# Designing a minibinder for YtcD

The target is YtcD, a putative HTH-type transcriptional regulator from Streptomyces.

Target sequence: MAHRRHDPNVCGVTAAIAVIEGKWKTTLLWLLESGPHRPAELRRKAPGLTEKVLTQALREMEADGLVDRRVYDVLPLKTEYALTAFGRELAEALSPLSDWGHRRLDRLAGPEAAVRTAS

Starting binder: MKSNKEIIFELLDELKEEYKDNKKIIKMLNKLKKLIEVNFKSNEYLDIVEQRVQVGINMISDEIKKKKSQEKLKEIYKAFMEEYKKKKSQ

The predicted pose of the binder on its target:
């Protein structure tokens, strides 16, 4: 069962976190930022990502409006996934969060580590 | 003799200069650089960092054409994996 997007008590941050939960969804967003991909291309670029896990993650991302499944009318049939405009908005929204995360990592490294890396 | 850290960041800078007019490749290289910097700052996220470095390497490899650039990318990955393995064994 997908998460509860229609719960009136869910705040925007909680709703956003719910759609990126799991090991692979933020990695898939990153891969798809570079353009459409076939499932085999996604698996090749992300070692350790199984077909079953990829298929489930892509279905969830499609249900959340983050990706579109494209089937080309050529033989042999070709299926690709691409970010929707909404999915691209989410990927862009994650950038300042990533920046904040990097600053947190700097704080965990401590003053001596920070001085060493600055020199 | 250069450390693995020096090797990685010198080669990343060389690739950034080589592809400076290609915004897509530069964005990928900047993300890869940030990921590798996490490895040198903290041991807390070793497995996640390693996984994402592999993804970044593969993304860039698909975009670059020149054999010399591919060899630089492989050398970056080799030096990174050497450091990752040392940290895992600690």
């Amino acid at each position: 069962m997908a998460h509860r997007r229609h719960d009136p008590n869910v705040c925007g941050v909680t709703a956003a976190i719910a759609v990126i939960e799991g090991k692979w969804k933020t990695t898939l967003l990153w891969l798809l930022e570079s353009g459409p991909h076939r499932p085999a291309e996604l698996r090749r670029k992300a070692p350790g990502l199984t077909e079953k896990v990829l298929t489930q993650a892509l279905r969830e991302m499609e249900a959340d409006g983050l990706v579109d499944r494209r089937v080309y009318d050529v033989l042999p049939l070709k299926t690709e996934y691409a970010l929707t405009a909404f999915g691209r908005e989410l990927a862009e929204a994650l950038s300042p969060l990533s920046d904040w995360g990097h600053r947190r990592l700097d704080r965990l490294a401590g003053p001596e580590a920070a001085v060493r890396t600055a020199s | 003799m250069k450390s693995n850290k020096e090797i990685i960041f010198e080669l990343l800078d060389e690739l950034k200069e080589e592809y400076k007019d290609n915004k897509k490749i530069i964005k990928m290289l900047n993300k890869l650089k940030k990921l590798i910097e996490v490895n040198f700052k903290s041991n807390e996220y070793l497995d996640i960092v390693e996984q994402r470095v592999q993804v970044g390497i593969n993304m860039i490899s698909d975009e670059i054409k020149k054999k010399k650039s591919q060899e630089k990318l492989k050398e970056i990955y080799k030096a990174f994996m050497e450091e990752y393995k040392k940290k895992k064994s600690q």

All structures and outcomes here are computed predictions, and none has been confirmed by experiment.

## 1. K5Q and V55F

The starting binder has no reliable placement, so the contacts of its K5 and V55 are unknown. Would you expect these mutations to destabilise the complex?

Prediction: Yes, it is likely destabilised, and the starting design stays. The mutant cannot be placed either, so contacts offer no explanation.

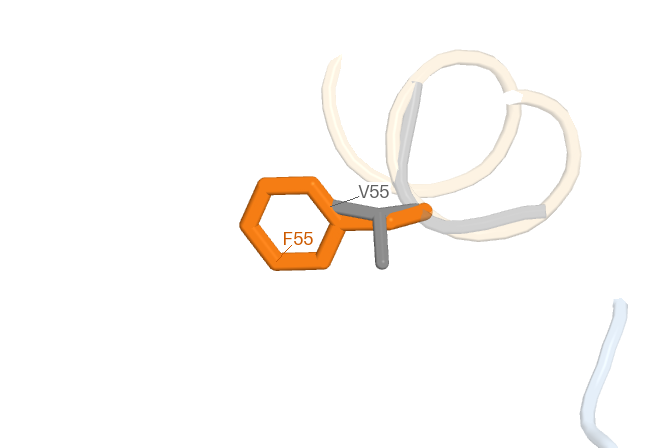
V55F, with the old binder overlaid on the new pose: old side chains are gray, new ones orange and target residues blue, though none is near enough here. Dashes in these pictures mark polar contacts in a single prediction; some don't hold up in repeat predictions, and the text doesn't count them.

## 2. M28I

Binder M28, in helix 2, also has no known contacts. Does M28I weaken or strengthen the grip?

Prediction: It strengthens it and is carried forward. The binder now docks confidently, with I28 grazing target W30. So light a touch suggests that isoleucine may help by settling the helix.

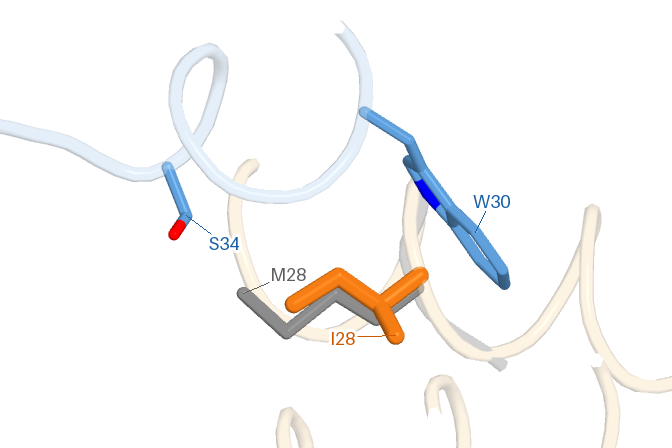
M28I near target W30 and S34.

## 3. I28V and Q51E

Binder I28 grazes target W30, while Q51 in helix 3 brushes target K23 and W24. Would skipping this mutant mean missing a better binder?

Prediction: No, drop it; binding declines sharply. Reliable docking disappears, and either the shorter side chain or the new negative charge could be responsible.

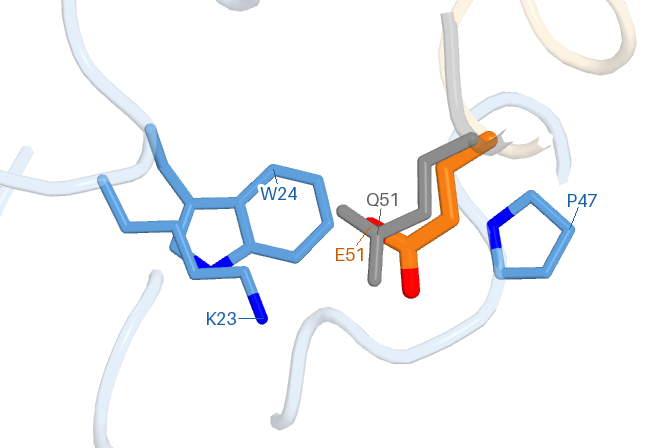
Q51E overlaid on the earlier pose, near target K23, W24 and P47.

## 4. K24T and N58D

Binder K24 and N58 hydrogen-bond to the target backbone at S34 and K45, respectively. Would these mutations make binding worse or better?

Prediction: Much worse, with no dependable placement. Threonine may be too short to reach, and aspartate's side chain cannot donate a hydrogen bond.

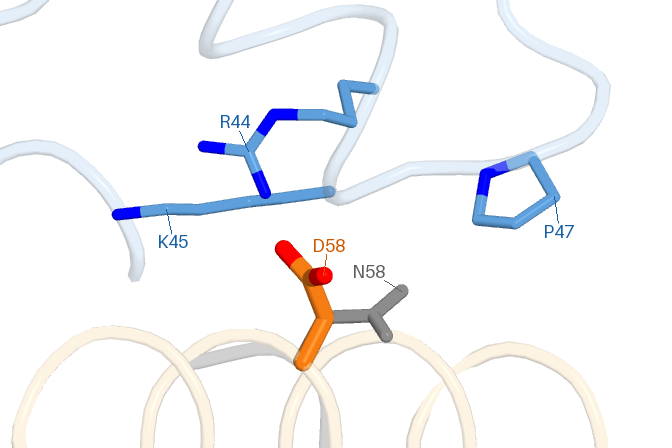
N58D overlaid on the earlier pose, near target R44, K45 and P47.

## 5. S89A

Binder S89, in helix 4, makes no lasting target contact. Does S89A give the target a stronger partner than the best design so far?

Prediction: No, a roughly equivalent one, and it is not kept. Alanine also stays clear of the interface.

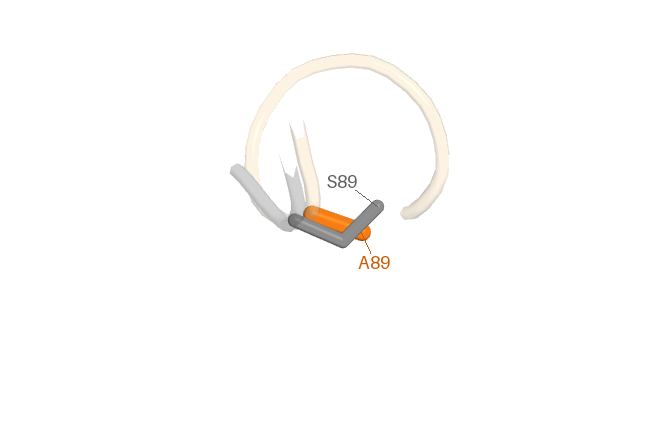
S89A, with no target residue nearby.

## 6. E50K and R52Q

In binder helix 3, E50 has no regular target partner, while R52 hydrogen-bonds to target T26. With these mutations, would the binder hold on more firmly?

Prediction: Yes, far more firmly, and both are kept. K50 stays off the target, and Q52 brushes target T26, T27 and W30. A smaller, neutral residue may fit better there despite the lost bond, but neither mutation is tested alone.

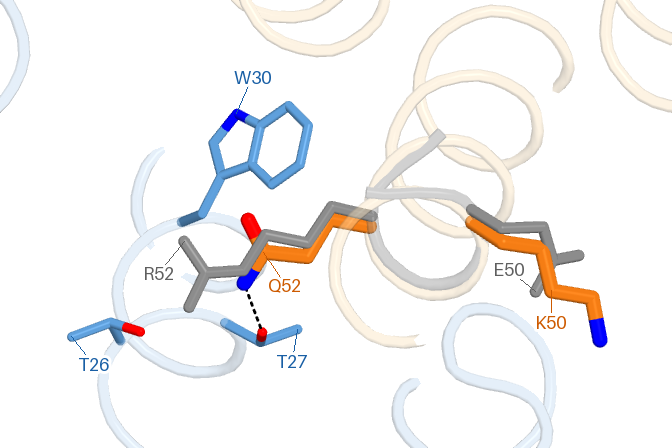
R52Q and E50K, with target T26, T27 and W30.

## 7. K31L and Q54M

Binder K31 rests against target W30, and binder Q54 against target P47. Would you expect these mutations to destabilise the complex?

Prediction: Yes, it is likely much less stable. Both contacts persist, and binder Y45 gains a hydrogen bond to target R104, but binder K34 leaves target H102. The added hydrophobicity seems to buy no new packing partners.

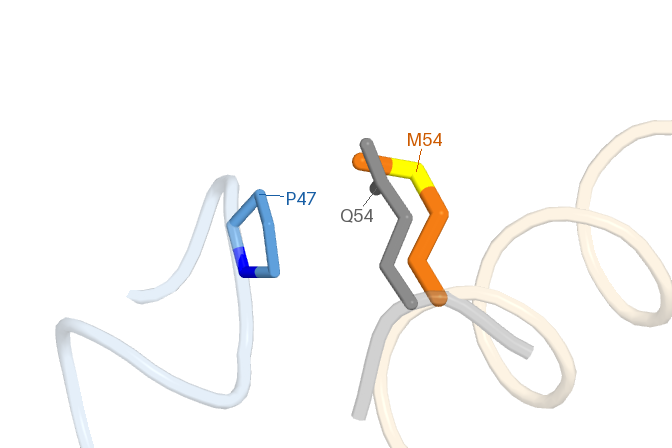
Q54M beside target P47.

## 8. K27Y and K31F

In binder helix 2, K27 forms a salt bridge with target E33, and K31 lies against target W30. Do two aromatic replacements weaken or strengthen the grip?

Prediction: They weaken it greatly. The binder shifts, with Y27 grazing target W30 and F31 meeting target W30 and H102. Losing the salt bridge and accommodating two rings may both be costly.

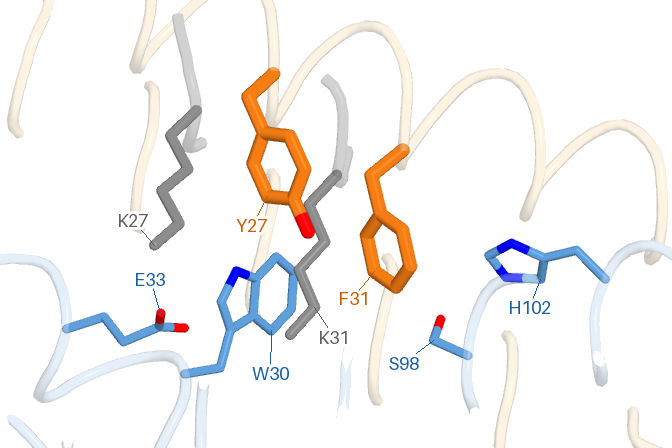
K31F and K27Y, with target W30, E33, S98 and H102.

## 9. V55H and M59S

Binder V55 nestles among target T27, W30, L31 and A46, and binder M59 covers target W30 and L31. Would discarding this mutant mean missing a better binder?

Prediction: No, binding falls steeply, and docking becomes uncertain. Polar side chains probably suit this largely hydrophobic patch poorly.

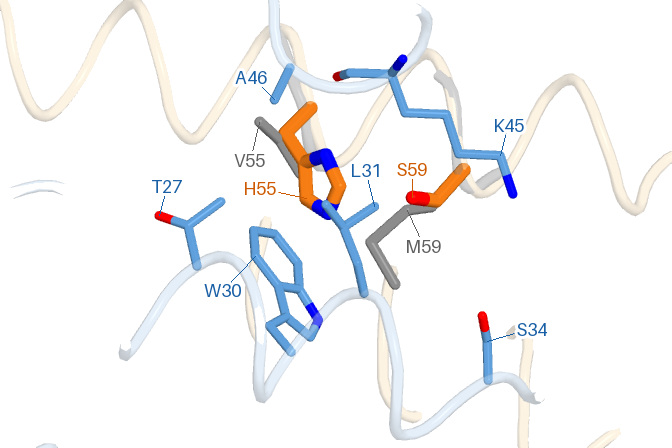
V55H and M59S overlaid on the earlier pose, with target residues including T27, W30, L31 and A46.

## 10. I48Q and Q51M

In binder helix 3, I48 has no consistent target contact, while Q51 leans on target W24. Would these mutations make binding worse or better?

Prediction: Better, and both are carried forward. Q48 remains off the target, and M51 keeps the contact with target W24. Methionine may suit that aromatic ring better, though Q48 could also contribute.

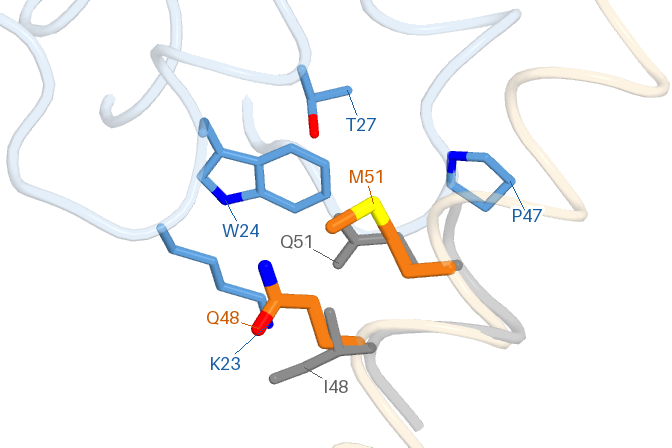
Q51M and I48Q, with target K23, W24, T27 and P47.

## 11. I60L

Binder I60, in helix 3, does not steadily touch the target. Does I60L make a stronger partner than the best design so far?

Prediction: No, a comparable one, so I60 stays. Leucine is chemically similar and adds no contact.

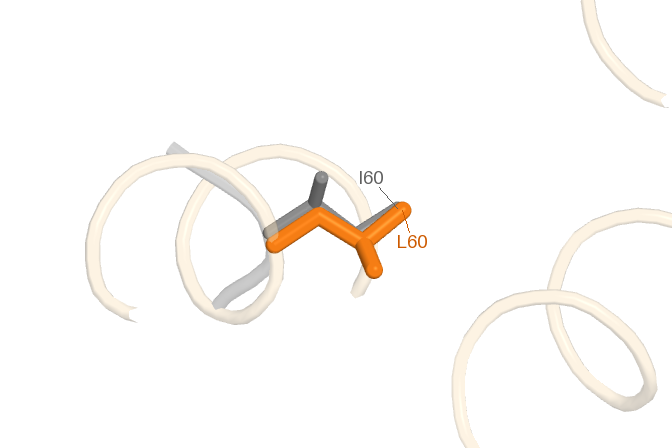
I60L, with no target residue nearby.

## 12. K31I

Binder K31 lies against target W30. With isoleucine there, would the binder hold on more firmly?

Prediction: No, less firmly. I31 still meets the ring, so contacts alone do not explain the decline. Lysine may offer a useful combination of flexible chain and positive tip beside tryptophan.

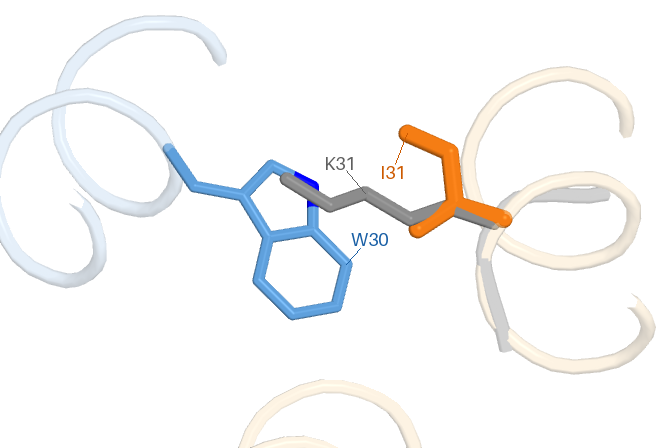
K31I beside target W30.

## 13. V38E and V55D

Binder V38 touches target H102 and L105, and binder V55 sits among target T27, W30, L31 and A46. Would you expect these mutations to destabilise the complex?

Prediction: Yes, likely severely. No reliable placement remains, probably because burying carboxylates against nonpolar surfaces is costly.

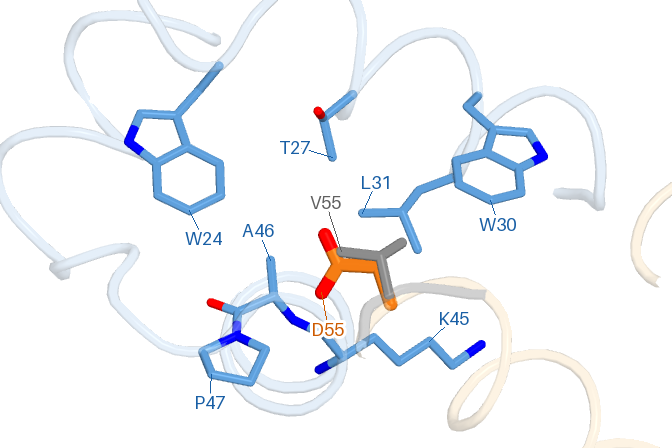
V55D overlaid on the earlier pose, with target residues including T27, W30, L31 and A46.

## 14. K24M and K31M

Binder K24 hydrogen-bonds to the backbone of target S34, and binder K31 contacts target W30. Do two methionines weaken or strengthen the grip?

Prediction: They weaken it. Both retain their packing, and binder K41 gains contact with target A109, but the hydrogen bond disappears. That loss, or the removal of two positive charges, may be the cause.

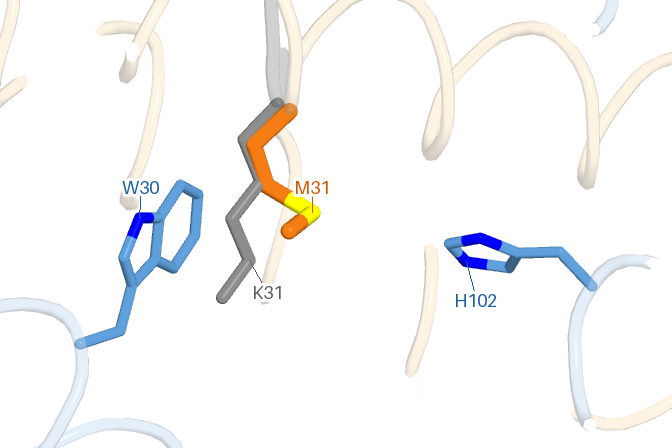
K31M near target W30 and H102.

## 15. K33E and S42T

Binder K33, in helix 2, has no lasting target contact, and S42, in the following loop, brushes target L105. Would skipping this mutant mean missing a better binder?

Prediction: Yes, keep it; it is expected to bind better. Contacts at both positions are unchanged, and binder K34 loses a salt bridge with target D99, so the contacts leave the gain unexplained.

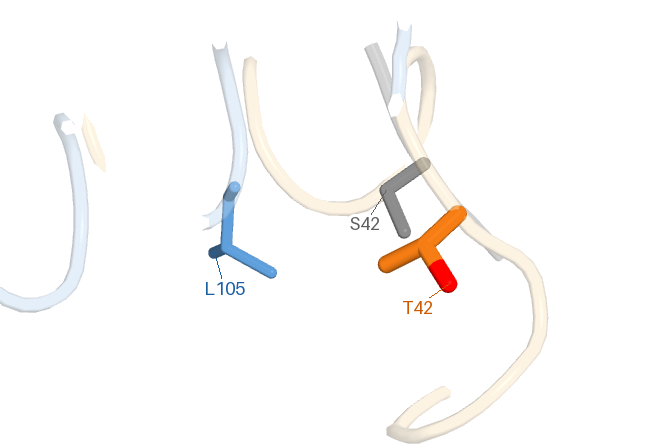
S42T beside target L105.

## 16. K41D

Binder K41 forms a salt bridge with target D106 and rests on target A109. Would K41D make binding worse or better?

Prediction: Worse. D41 only grazes target A109 and A113. Binder V38 and Y45 gain contacts with target H102 and L105, respectively, while binder L35 leaves target W30. Reversing the charge probably turns attraction to target D106 into repulsion.

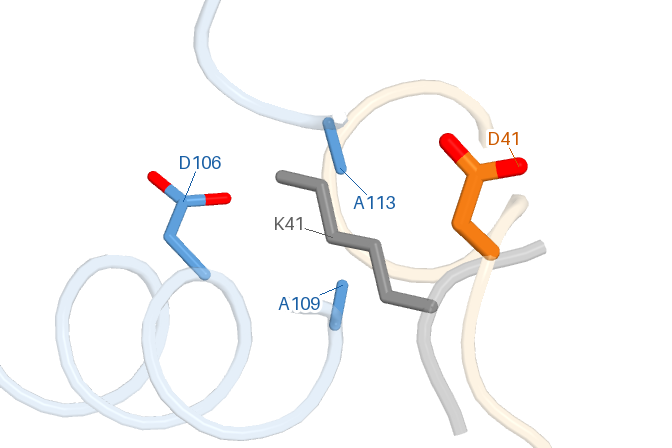
K41D near target D106, A109 and A113.

## 17. I28F and Q52I

Binder I28 and Q52 both skim target W30, and Q52 also brushes target T26 and T27. Do these mutations give the target a stronger partner?

Prediction: No, a far weaker one. Binder F28 now presses on target S34 and I52 on target W30, while binder K41 and Y45 gain packing against target D106 and L105. The added contacts do not explain the drop, though crowding is possible.

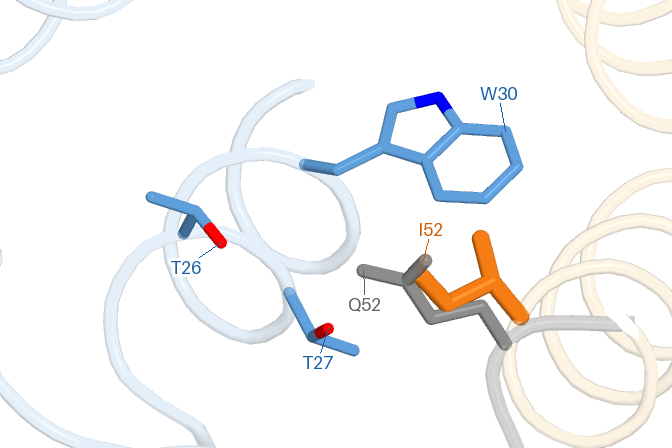
Q52I near target T26, T27 and W30.

## What the target wants

The best design overall is mutant 15, carrying M28I, K33E, S42T, I48Q, E50K, Q51M and R52Q. It has a confidently modelled interface and is predicted to bind far better than the start.

Final binder: MKSNKEIIFELLDELKEEYKDNKKIIKILNKLEKLIEVNFKTNEYLDQVKMQVQVGINMISDEIKKKKSQEKLKEIYKAFMEEYKKKKSQ

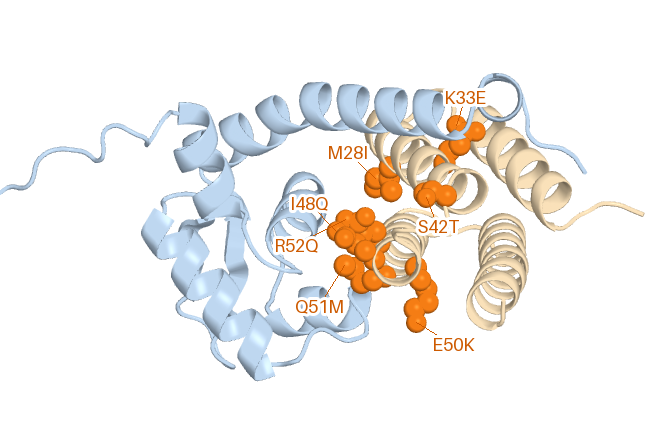
The final complex, with the target pale blue, the binder pale orange and the changed side chains as orange spheres.

The predictions favor a hydrophobic centre built from binder helices 2 and 3. Binder V55 and M59 cover the target patch around W30 and L31, while binder L35, V38 and M51 meet target W30, L105 and W24, respectively.

Around this centre they favor complementary charges and hydrogen-bond donors. Binder K27 pairs with target E33, binder K41 with target D106, and binder D62 with target R44 and K45. Binder K24 and N58 bond to the target backbone at S34 and K45. Binder K31, K34 and Q54 add packing against target W30, H102 and P47. Isoleucine at binder position 28 and glutamine at 52 accompany the best results despite touching only lightly.

The predictions argue against polar or charged residues at binder positions 38, 55 and 59, an acid at 41, hydrophobic replacements for K31, and added aromatic bulk near target W30. Of these warnings, only those from K31I and K41D rest on single mutations; the others come from pairs and are less certain for any one position.